# Nanobody variants against a TfoX N-terminal domain-containing protein

The target was a TfoX N-terminal domain-containing protein from Planctomycetota.

Target sequence: MAYNEEISSRIFRLLRRRKGLSGKKMFGGFAYLLHGNLCCGVRDDYLILRVGPDAYQQFLQSPHTREFAPAGRVMRGWVVVEQEGFEGEDDLQRLITQAVDFTLSLPPKDAA

Starting nanobody (both chains numbered sequentially, with no antibody scheme): QGQLVESGGGLVQPGGSLRLSCADAGDISDAYYLAWYRQAPGKERELVARINFFGNTNYADFVKGRFTISRDNAKSTLYLQMNSLKPEDTAMYYCARTDYVSRSGPSYDYWGQGTRVTVSA

Backbone model:
């Protein structure tokens, strides 16, 4: 189980002022949560984003983007973005903002 | 700001225990890594332990389960519990923090002045 901590620290810098931020090992990598809801994560050198069911098919058509299927079953509403898709800080910020916006639309969870 | 202040060092016999503390006038919850380093006379500074903001820890091989790093965000304090101390653990102990990890690993931006640990009979 491994994740690129350079990528993780770039995400941390975008999220560290957000209320309800937490994190845990998940999906064989590391995941960030907002108010107990999974938002995004890193495994190896790729980004995992929760974009939600409405945006899902549009995101899958983006370059460097593919389905997320951690146990052989596709998780609808989640995508993987390869490193080429977020090399720029502006690109990473845009992607993370999309996942944050979806995640904050969810009811907060009791677990903290 | 970046005022880190270590305490809890002292003289202890082999096999003894000490608990080091590092207080940060800032907010340690903003740090991606917090770490303990040590430097014995005539040697280079070396990593002892580090902890990221989620609680994931790494230890130097020489620790071998004897030390435990922890953090208390409410008190803005980093700790190192040191058990089964040996004479070779004698060193100045420093805490450090960083907000960023490069491809080469963490590069610590802020350091304390250190607290002395002496392990002798």

All structures and effects described here were computed, and none was measured experimentally.

## 1. Isoleucine in place of Phe54

With isoleucine in place of Phe54 in the binder's CDR2, predicted affinity rose. The phenylalanine had rested against target Ser22, Gly23, Phe30 and Tyr32, in a region formed largely by strands. Isoleucine kept only the Gly23 and Phe30 contacts, while neighbouring binder Phe53 also reached target Phe30. The smaller, branched side chain may have let the loop settle better. This variant became the baseline.

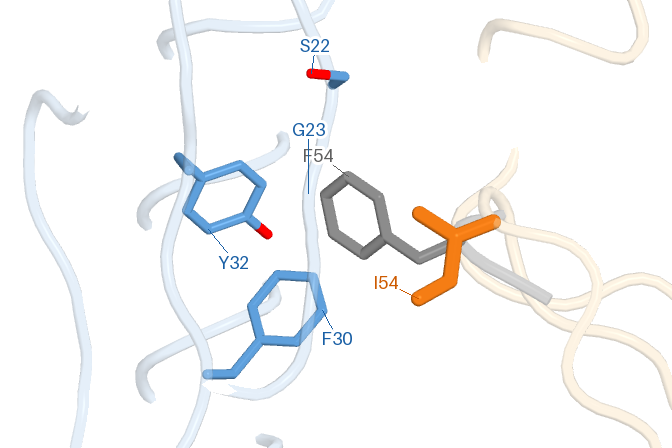
Isoleucine (orange) in place of binder Phe54 (gray), with target Ser22, Gly23, Phe30 and Tyr32 in blue. Here and below, any dashes link polar atoms that lie close in one sampled model; the text counts only contacts that most of the models share.

## 2. Glycine in place of Asp30, arginine in place of Asp109

Glycine in place of Asp30 in CDR1, together with arginine in place of Asp109 in CDR3, was predicted to improve binding. Asp30 had formed a salt bridge with target Arg17 and a backbone hydrogen bond to Arg16, whereas glycine only grazed target Phe12 and Arg16. Position 109 made no steady contact in either form.

Elsewhere, binder Ile54 gained target Lys24, binder Asp99 gained target Phe12 and Arg13, and binder Tyr100 lost target Glu6. The benefit could not be assigned to either edit alone, and both were carried forward.

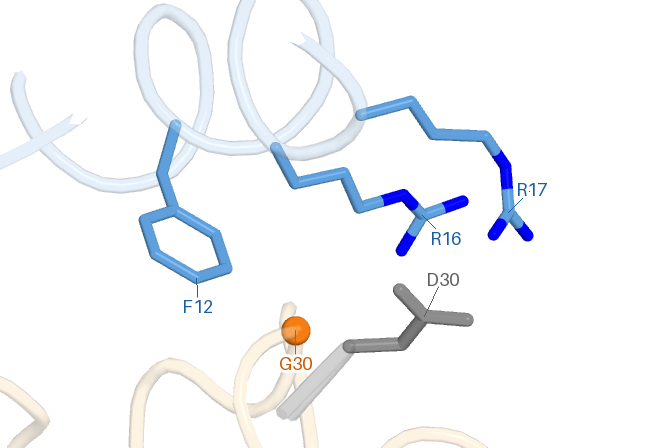
Glycine in place of binder Asp30, near target Phe12, Arg16 and Arg17.

## 3. Isoleucine in place of Tyr32, asparagine in place of Val101

The binder received isoleucine in place of Tyr32 and asparagine in place of Val101, and predicted affinity fell sharply. In CDR1, Tyr32 had lain along a target helix, touching Glu5, Ser8, Ser9 and Phe12. In CDR3, Val101 had met target Glu5 and Ser9, with a backbone hydrogen bond to the latter. The variant could not be placed reliably, so its contacts were unknown. Either losing the ring or adding polarity could have disrupted this patch. The baseline was kept.

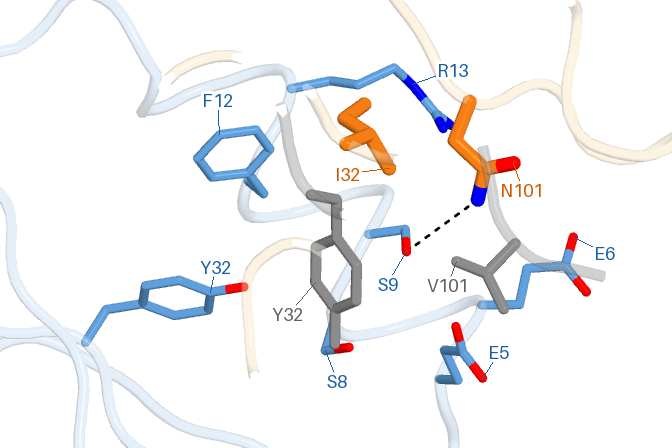
Isoleucine in place of binder Tyr32 and asparagine in place of Val101, near target Glu5, Ser8, Ser9 and Phe12.

## 4. Asparagine in place of Arg103

Asparagine in place of Arg103 in CDR3 was predicted to impair binding severely. Arginine had formed a salt bridge with target Glu6, which the short, neutral amide hardly reached. Binder Tyr100 regained a hydrogen bond to Glu6, but binder Ile54 and Asp99 lost the contacts they had acquired in variant 2. A long, positive side chain near this acidic spot may have helped seat the binder. Arg103 stayed.

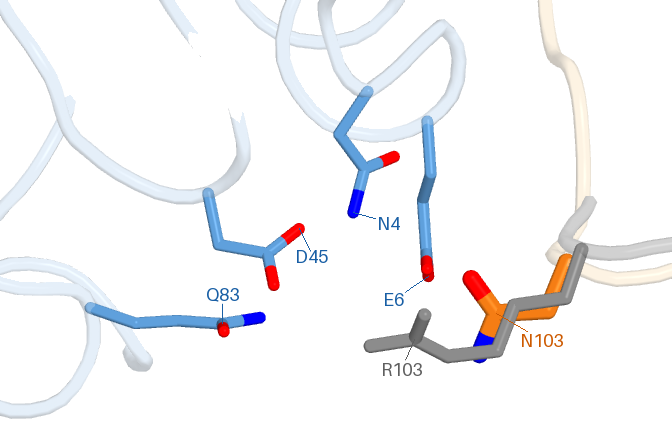
Asparagine in place of binder Arg103, with target Asn4, Glu6, Asp45 and Gln83.

## 5. Histidine in place of Asp99

With histidine in place of Asp99 in CDR3, predicted affinity decreased. Aspartate had touched target Phe12 and Arg13, made a backbone hydrogen bond to Arg13 and paired with the charge of Arg16. Histidine merely leaned on Arg16, although binder Tyr100 gained a hydrogen bond to target Glu6. A carboxylate probably suited this arginine-rich stretch of helix better than a mostly neutral ring. The edit was dropped.

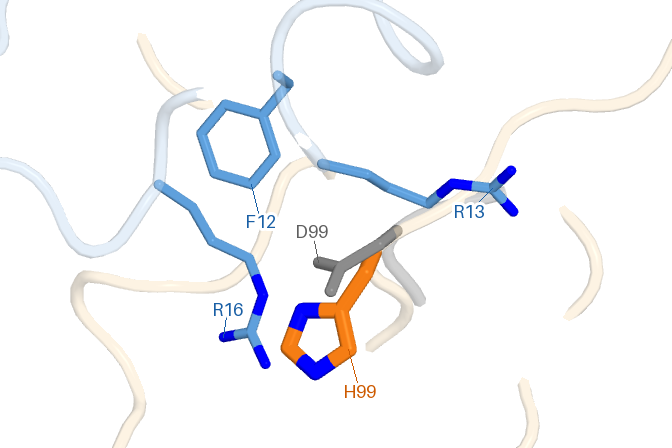
Histidine in place of binder Asp99, beside target Phe12, Arg13 and Arg16.

## 6. Leucine in place of Ala31, asparagine in place of Tyr33

Two CDR1 edits, leucine in place of Ala31 and asparagine in place of Tyr33, brought a large decrease in predicted affinity. Alanine had only brushed target Phe12, while tyrosine had rested on target Glu5 and hydrogen-bonded to it. No dependable binding geometry emerged for the variant, so crowding by leucine could not be separated from a poor fit of asparagine. Neither edit was kept.

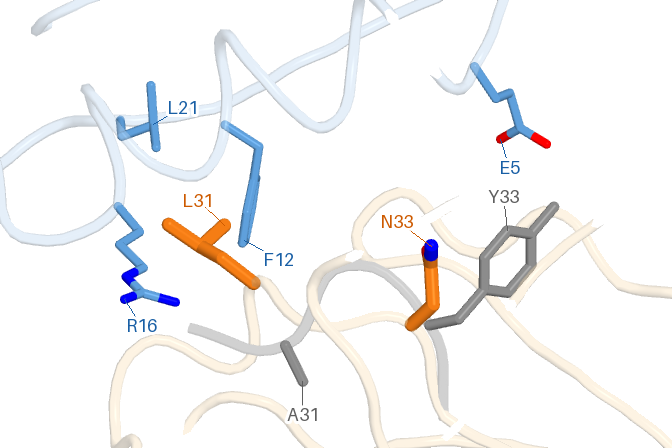
Leucine in place of binder Ala31 and asparagine in place of Tyr33, overlaid on the baseline pose near target Glu5, Phe12, Arg16 and Leu21.

## 7. Valine in place of Tyr33

Valine in place of Tyr33 in CDR1 increased predicted affinity. The tyrosine's hydrogen bond and packing with target Glu5 disappeared, and valine made no lasting contact of its own. However, binder Arg50 now formed a salt bridge with Glu5, perhaps because the smaller residue gave it room. Binder Tyr32 also reached target Phe30 and binder Ile54 reached target Tyr3, while binder Asp99 lost its backbone bond to target Arg13. Val33 joined the baseline.

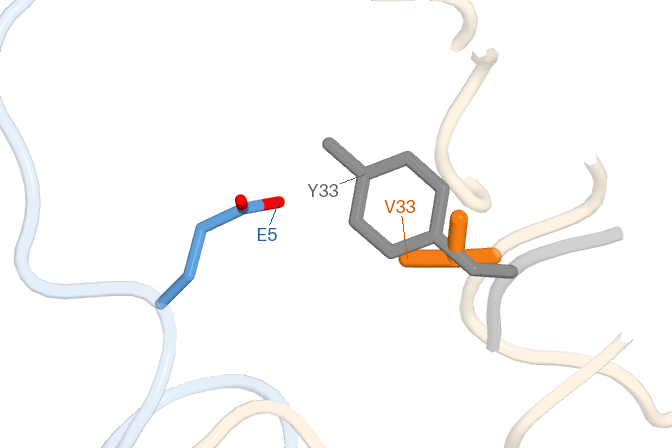
Valine in place of binder Tyr33, with target Glu5.

## 8. Leucine in place of Ile54

With leucine in place of Ile54 in CDR2, predicted affinity fell steeply. Isoleucine had fitted among target Tyr3, Gly23, Lys24, Lys25 and Phe30, and leucine retained all but Lys25. That small difference did not explain so large a loss. The two residues are isomers, so isoleucine's branching closer to the backbone may have mattered. Ile54 was retained.

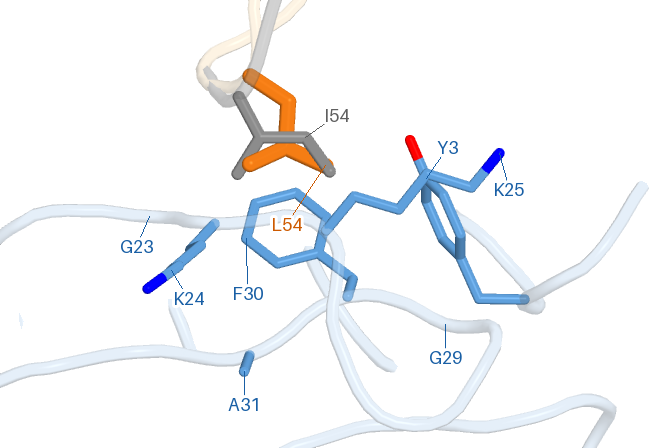
Leucine in place of binder Ile54, among target Tyr3, Gly23, Lys24, Lys25 and Phe30.

## 9. Phenylalanine in place of Tyr32, leucine in place of Phe53

Phenylalanine in place of Tyr32 in CDR1 and leucine in place of Phe53 in CDR2 were together predicted to improve binding. Phe32 gave up the hydrogen bonds to target Glu5 and Ser8 but preserved the packing against Glu5, Ser8, Ser9, Phe12 and Phe30. Leu53 kept target Phe12 and Phe30 while releasing target Leu21, Ser22, Gly23 and Tyr32.

Nonpolar fit around the two target phenylalanines seemed to matter more than the breadth of contact, though neither edit was tested alone. Both entered the baseline.

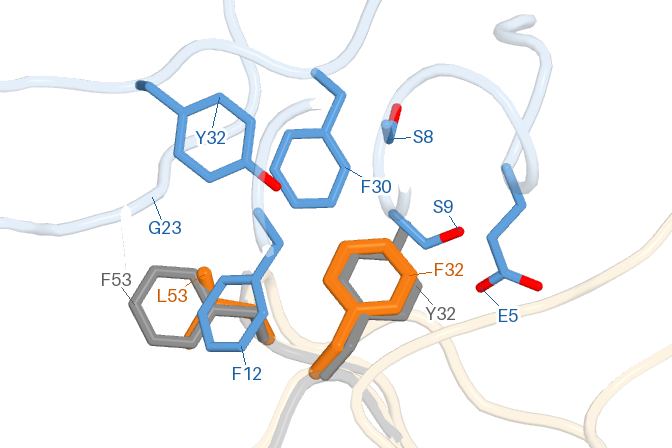
Phenylalanine in place of binder Tyr32 and leucine in place of Phe53, against target Glu5, Ser8, Ser9, Phe12 and Phe30.

## 10. Tryptophan in place of Ile54

Tryptophan in place of Ile54 greatly decreased predicted affinity. The indole touched target Phe30 and Tyr32 but left Tyr3, Gly23, Lys24 and Lys25. Binder Phe32 and Leu53 also lost target Phe30, and binder Asn56 lost its packing on target Tyr3. The bulky ring probably held its neighbours away from the surface. The baseline stood.

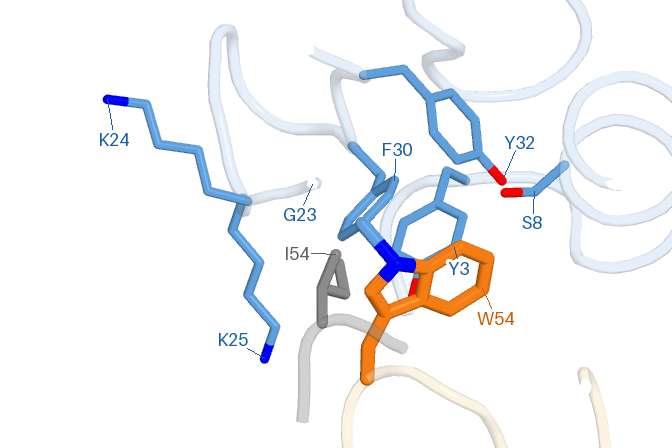
Tryptophan in place of binder Ile54, with target Tyr3, Gly23, Lys24, Lys25, Phe30 and Tyr32.

## 11. Tyrosine in place of Val33

Restoring tyrosine in place of Val33 left predicted affinity about the same. Tyrosine recovered its hydrogen bond and packing with target Glu5, and binder Arg50 lost its salt bridge there. Binder Asp99 gained target Arg13, while binder Asn56 lost packing on target Tyr3. The two ways of engaging Glu5 now appeared equivalent, suggesting that valine's earlier advantage had depended on the surrounding residues. Val33 stayed.

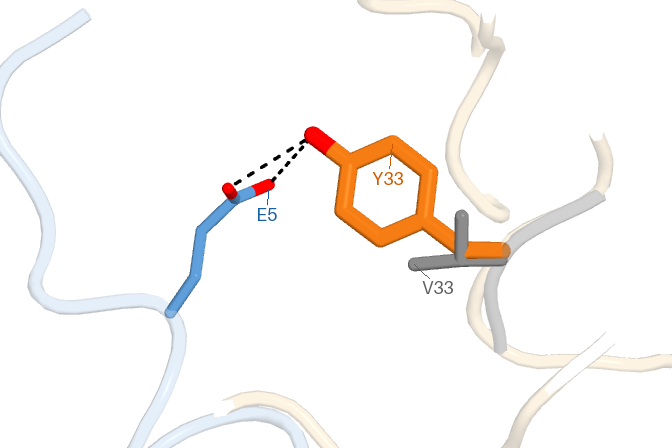
Tyrosine in place of binder Val33, beside target Glu5.

## 12. Glutamine in place of Tyr100, asparagine in place of Ser102

With glutamine in place of Tyr100 and asparagine in place of Ser102 in CDR3, predicted affinity held steady. Tyrosine had spanned target Glu6, Arg10 and Arg13, hydrogen-bonding to Glu6, whereas glutamine kept only Arg13. Position 102 skimmed Glu6 in both forms. The salt bridge from binder Arg103 was lost, possibly offset by new contacts from binder Asp99 to target Arg13 and binder Val101 to target Glu6. Neither edit was adopted.

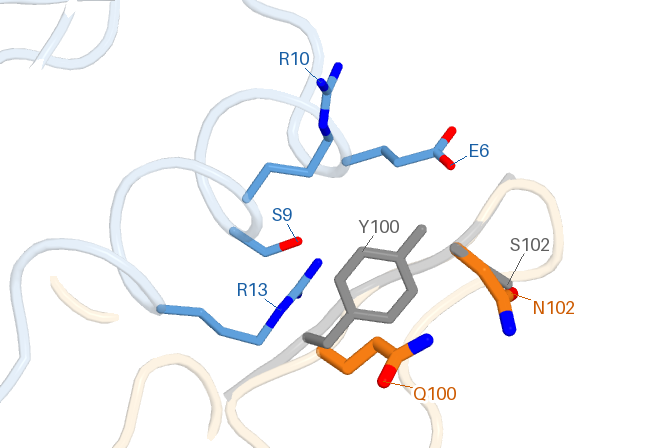
Glutamine in place of binder Tyr100 and asparagine in place of Ser102, along target Glu6, Ser9, Arg10 and Arg13.

## 13. Valine in place of Ile54, asparagine in place of Asp99

Combining valine in place of Ile54 with asparagine in place of Asp99 was predicted to impair binding. The shorter valine held the target's strand residues but missed Tyr3. Asparagine contacted target Phe12 and Arg13 but lacked the charge to pair with Arg16. Binder Asn56 traded packing on target Tyr3 for a hydrogen bond to Lys25, and binder Arg103 lost its salt bridge. Either edit could have been responsible, and both were dropped.

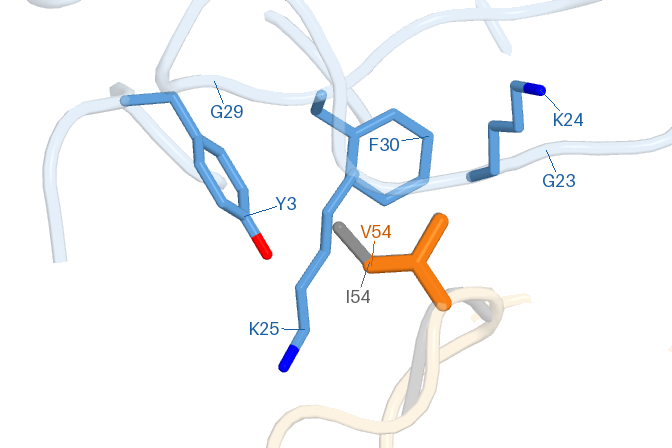
Valine in place of binder Ile54, near target Tyr3, Gly23, Lys24, Lys25 and Phe30.

## 14. Serine in place of Asp99, arginine in place of Ser102

CDR3 received serine in place of Asp99 and arginine in place of Ser102, and predicted affinity fell far below the baseline. Serine lost target Phe12 and the Arg16 salt bridge, scarcely reaching Arg13, and the new arginine found no stable partner. The binder shifted, its Phe32 losing target Glu5 and its Asn56 losing packing on target Tyr3. The result was consistent with a need for negative charge at position 99, although Arg102 may have contributed. The variant was set aside.

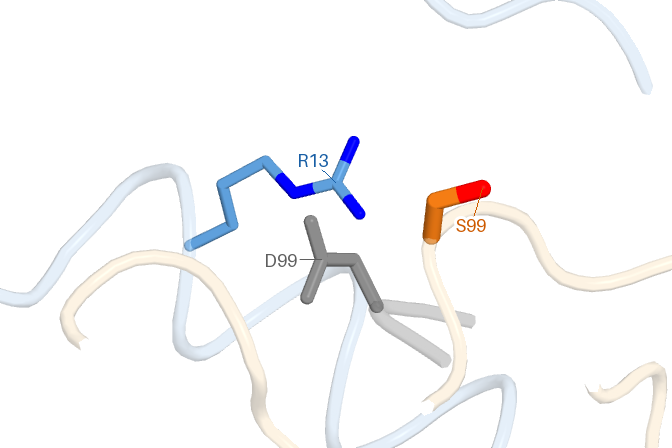
Serine in place of binder Asp99 near target Arg13, with the old binder overlaid on the new pose.

## 15. Leucine in place of Ile28, methionine in place of Asn56

Leucine in place of Ile28 in CDR1 and methionine in place of Asn56 in CDR2 made little difference to predicted affinity. Position 28 lost only a marginal contact with target Arg16. Methionine gave up asparagine's hydrogen bond to target Tyr3 but lay against Met1, Tyr3 and Lys25, so wider packing may have compensated. The baseline was unchanged.

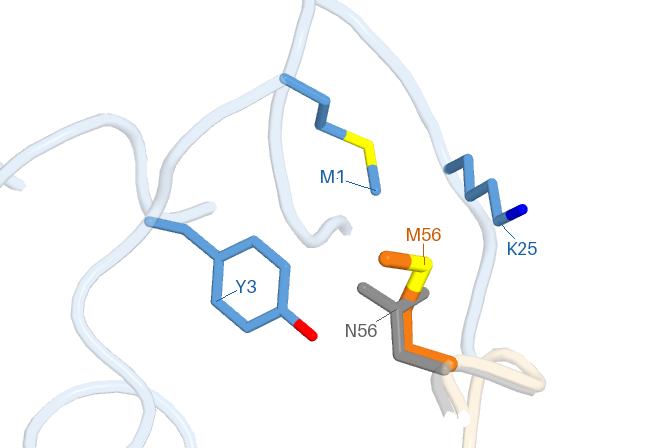
Methionine in place of binder Asn56, with target Met1, Tyr3 and Lys25.

## 16. Valine in place of Gly30, serine in place of Tyr100

With valine in place of Gly30 and serine in place of Tyr100, predicted affinity was essentially unchanged. Binder position 30 remained at the fringe of target Phe12. Serine exchanged the tyrosine's broad helix contacts for a hydrogen bond to target Arg13, which also gained a backbone bond from binder Asp99. Binder Arg103 again lost its salt bridge. As in variant 12, the ring at position 100 appeared dispensable. Neither edit was carried forward.

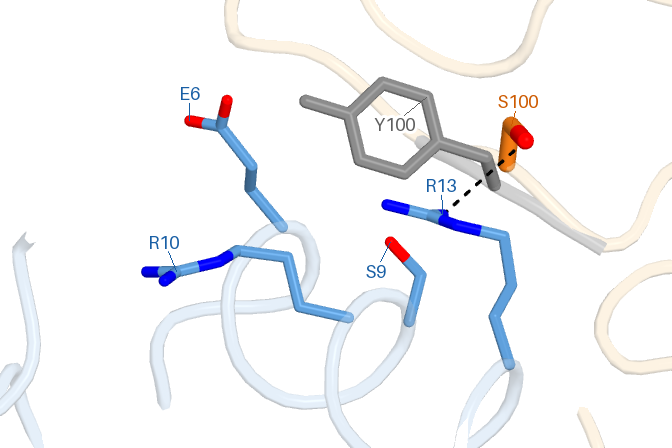
Serine in place of binder Tyr100, near target Glu6, Ser9, Arg10 and Arg13.

## 17. Lysine in place of Arg103

Lysine in place of Arg103 was predicted to leave binding much as it was. Lysine made only glancing contact with target Glu6, without the salt bridge. Asparagine had lost the same bridge in variant 4, on an earlier baseline, and had fared far worse. This suggested that positive charge or side-chain length mattered more than the specific pairing. Arg103 was kept.

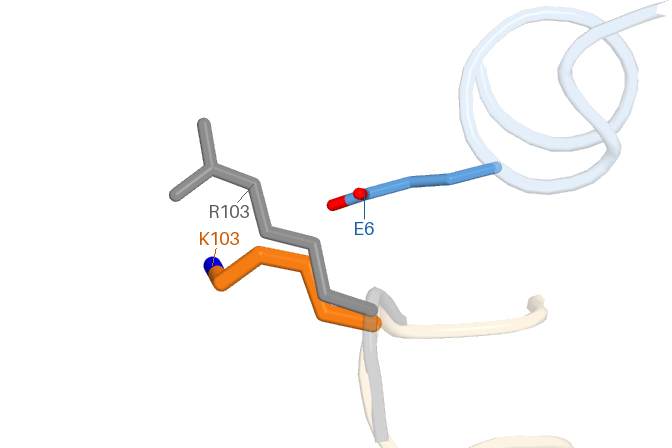
Lysine in place of binder Arg103, beside target Glu6.

## The final design and what the predictions favored

Variant 9 was the best overall, with a confidently modelled interface and a predicted affinity far above that of the start. It carried Gly30, Phe32, Val33, Leu53, Ile54 and Arg109.

Final sequence: QGQLVESGGGLVQPGGSLRLSCADAGDISGAFVLAWYRQAPGKERELVARINLIGNTNYADFVKGRFTISRDNAKSTLYLQMNSLKPEDTAMYYCARTDYVSRSGPSYRYWGQGTRVTVSA

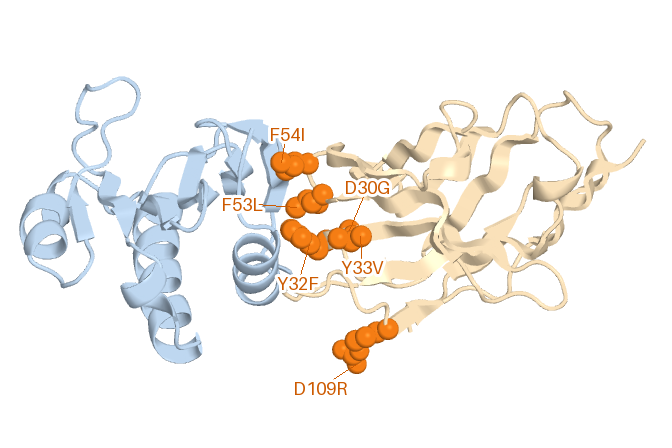
The final complex, with the target in pale blue, the binder in pale orange and side chains that differ from the start as orange spheres.

The predictions favored a closely fitted nonpolar centre. An aromatic ring at binder position 32 lay along the target helix and, with binder Leu53, covered target Phe12 and Phe30, while binder Val101 sat against target Glu5 and Ser9. Isoleucine was the preferred residue at binder position 54, where it reached both target Tyr3 and the strands.

Around that centre, they favored complementary charges: aspartate at binder position 99 facing target Arg16, and arginine or lysine at 103 near target Glu6. Target Glu5 accepted either binder Arg50, with valine at 33, or a tyrosine at 33. Binder Asn52 hydrogen-bonded to target Tyr3 and Glu5 but was never varied. Binder positions 28, 30, 56 and 100 tolerated the paired edits tried there.

The predictions argued against leucine or an aromatic ring at binder position 54, removing the negative charge at 99, and a short neutral residue at 103. They also disfavored pairing Ile32 with Asn101, or Leu31 with Asn33, in the binder.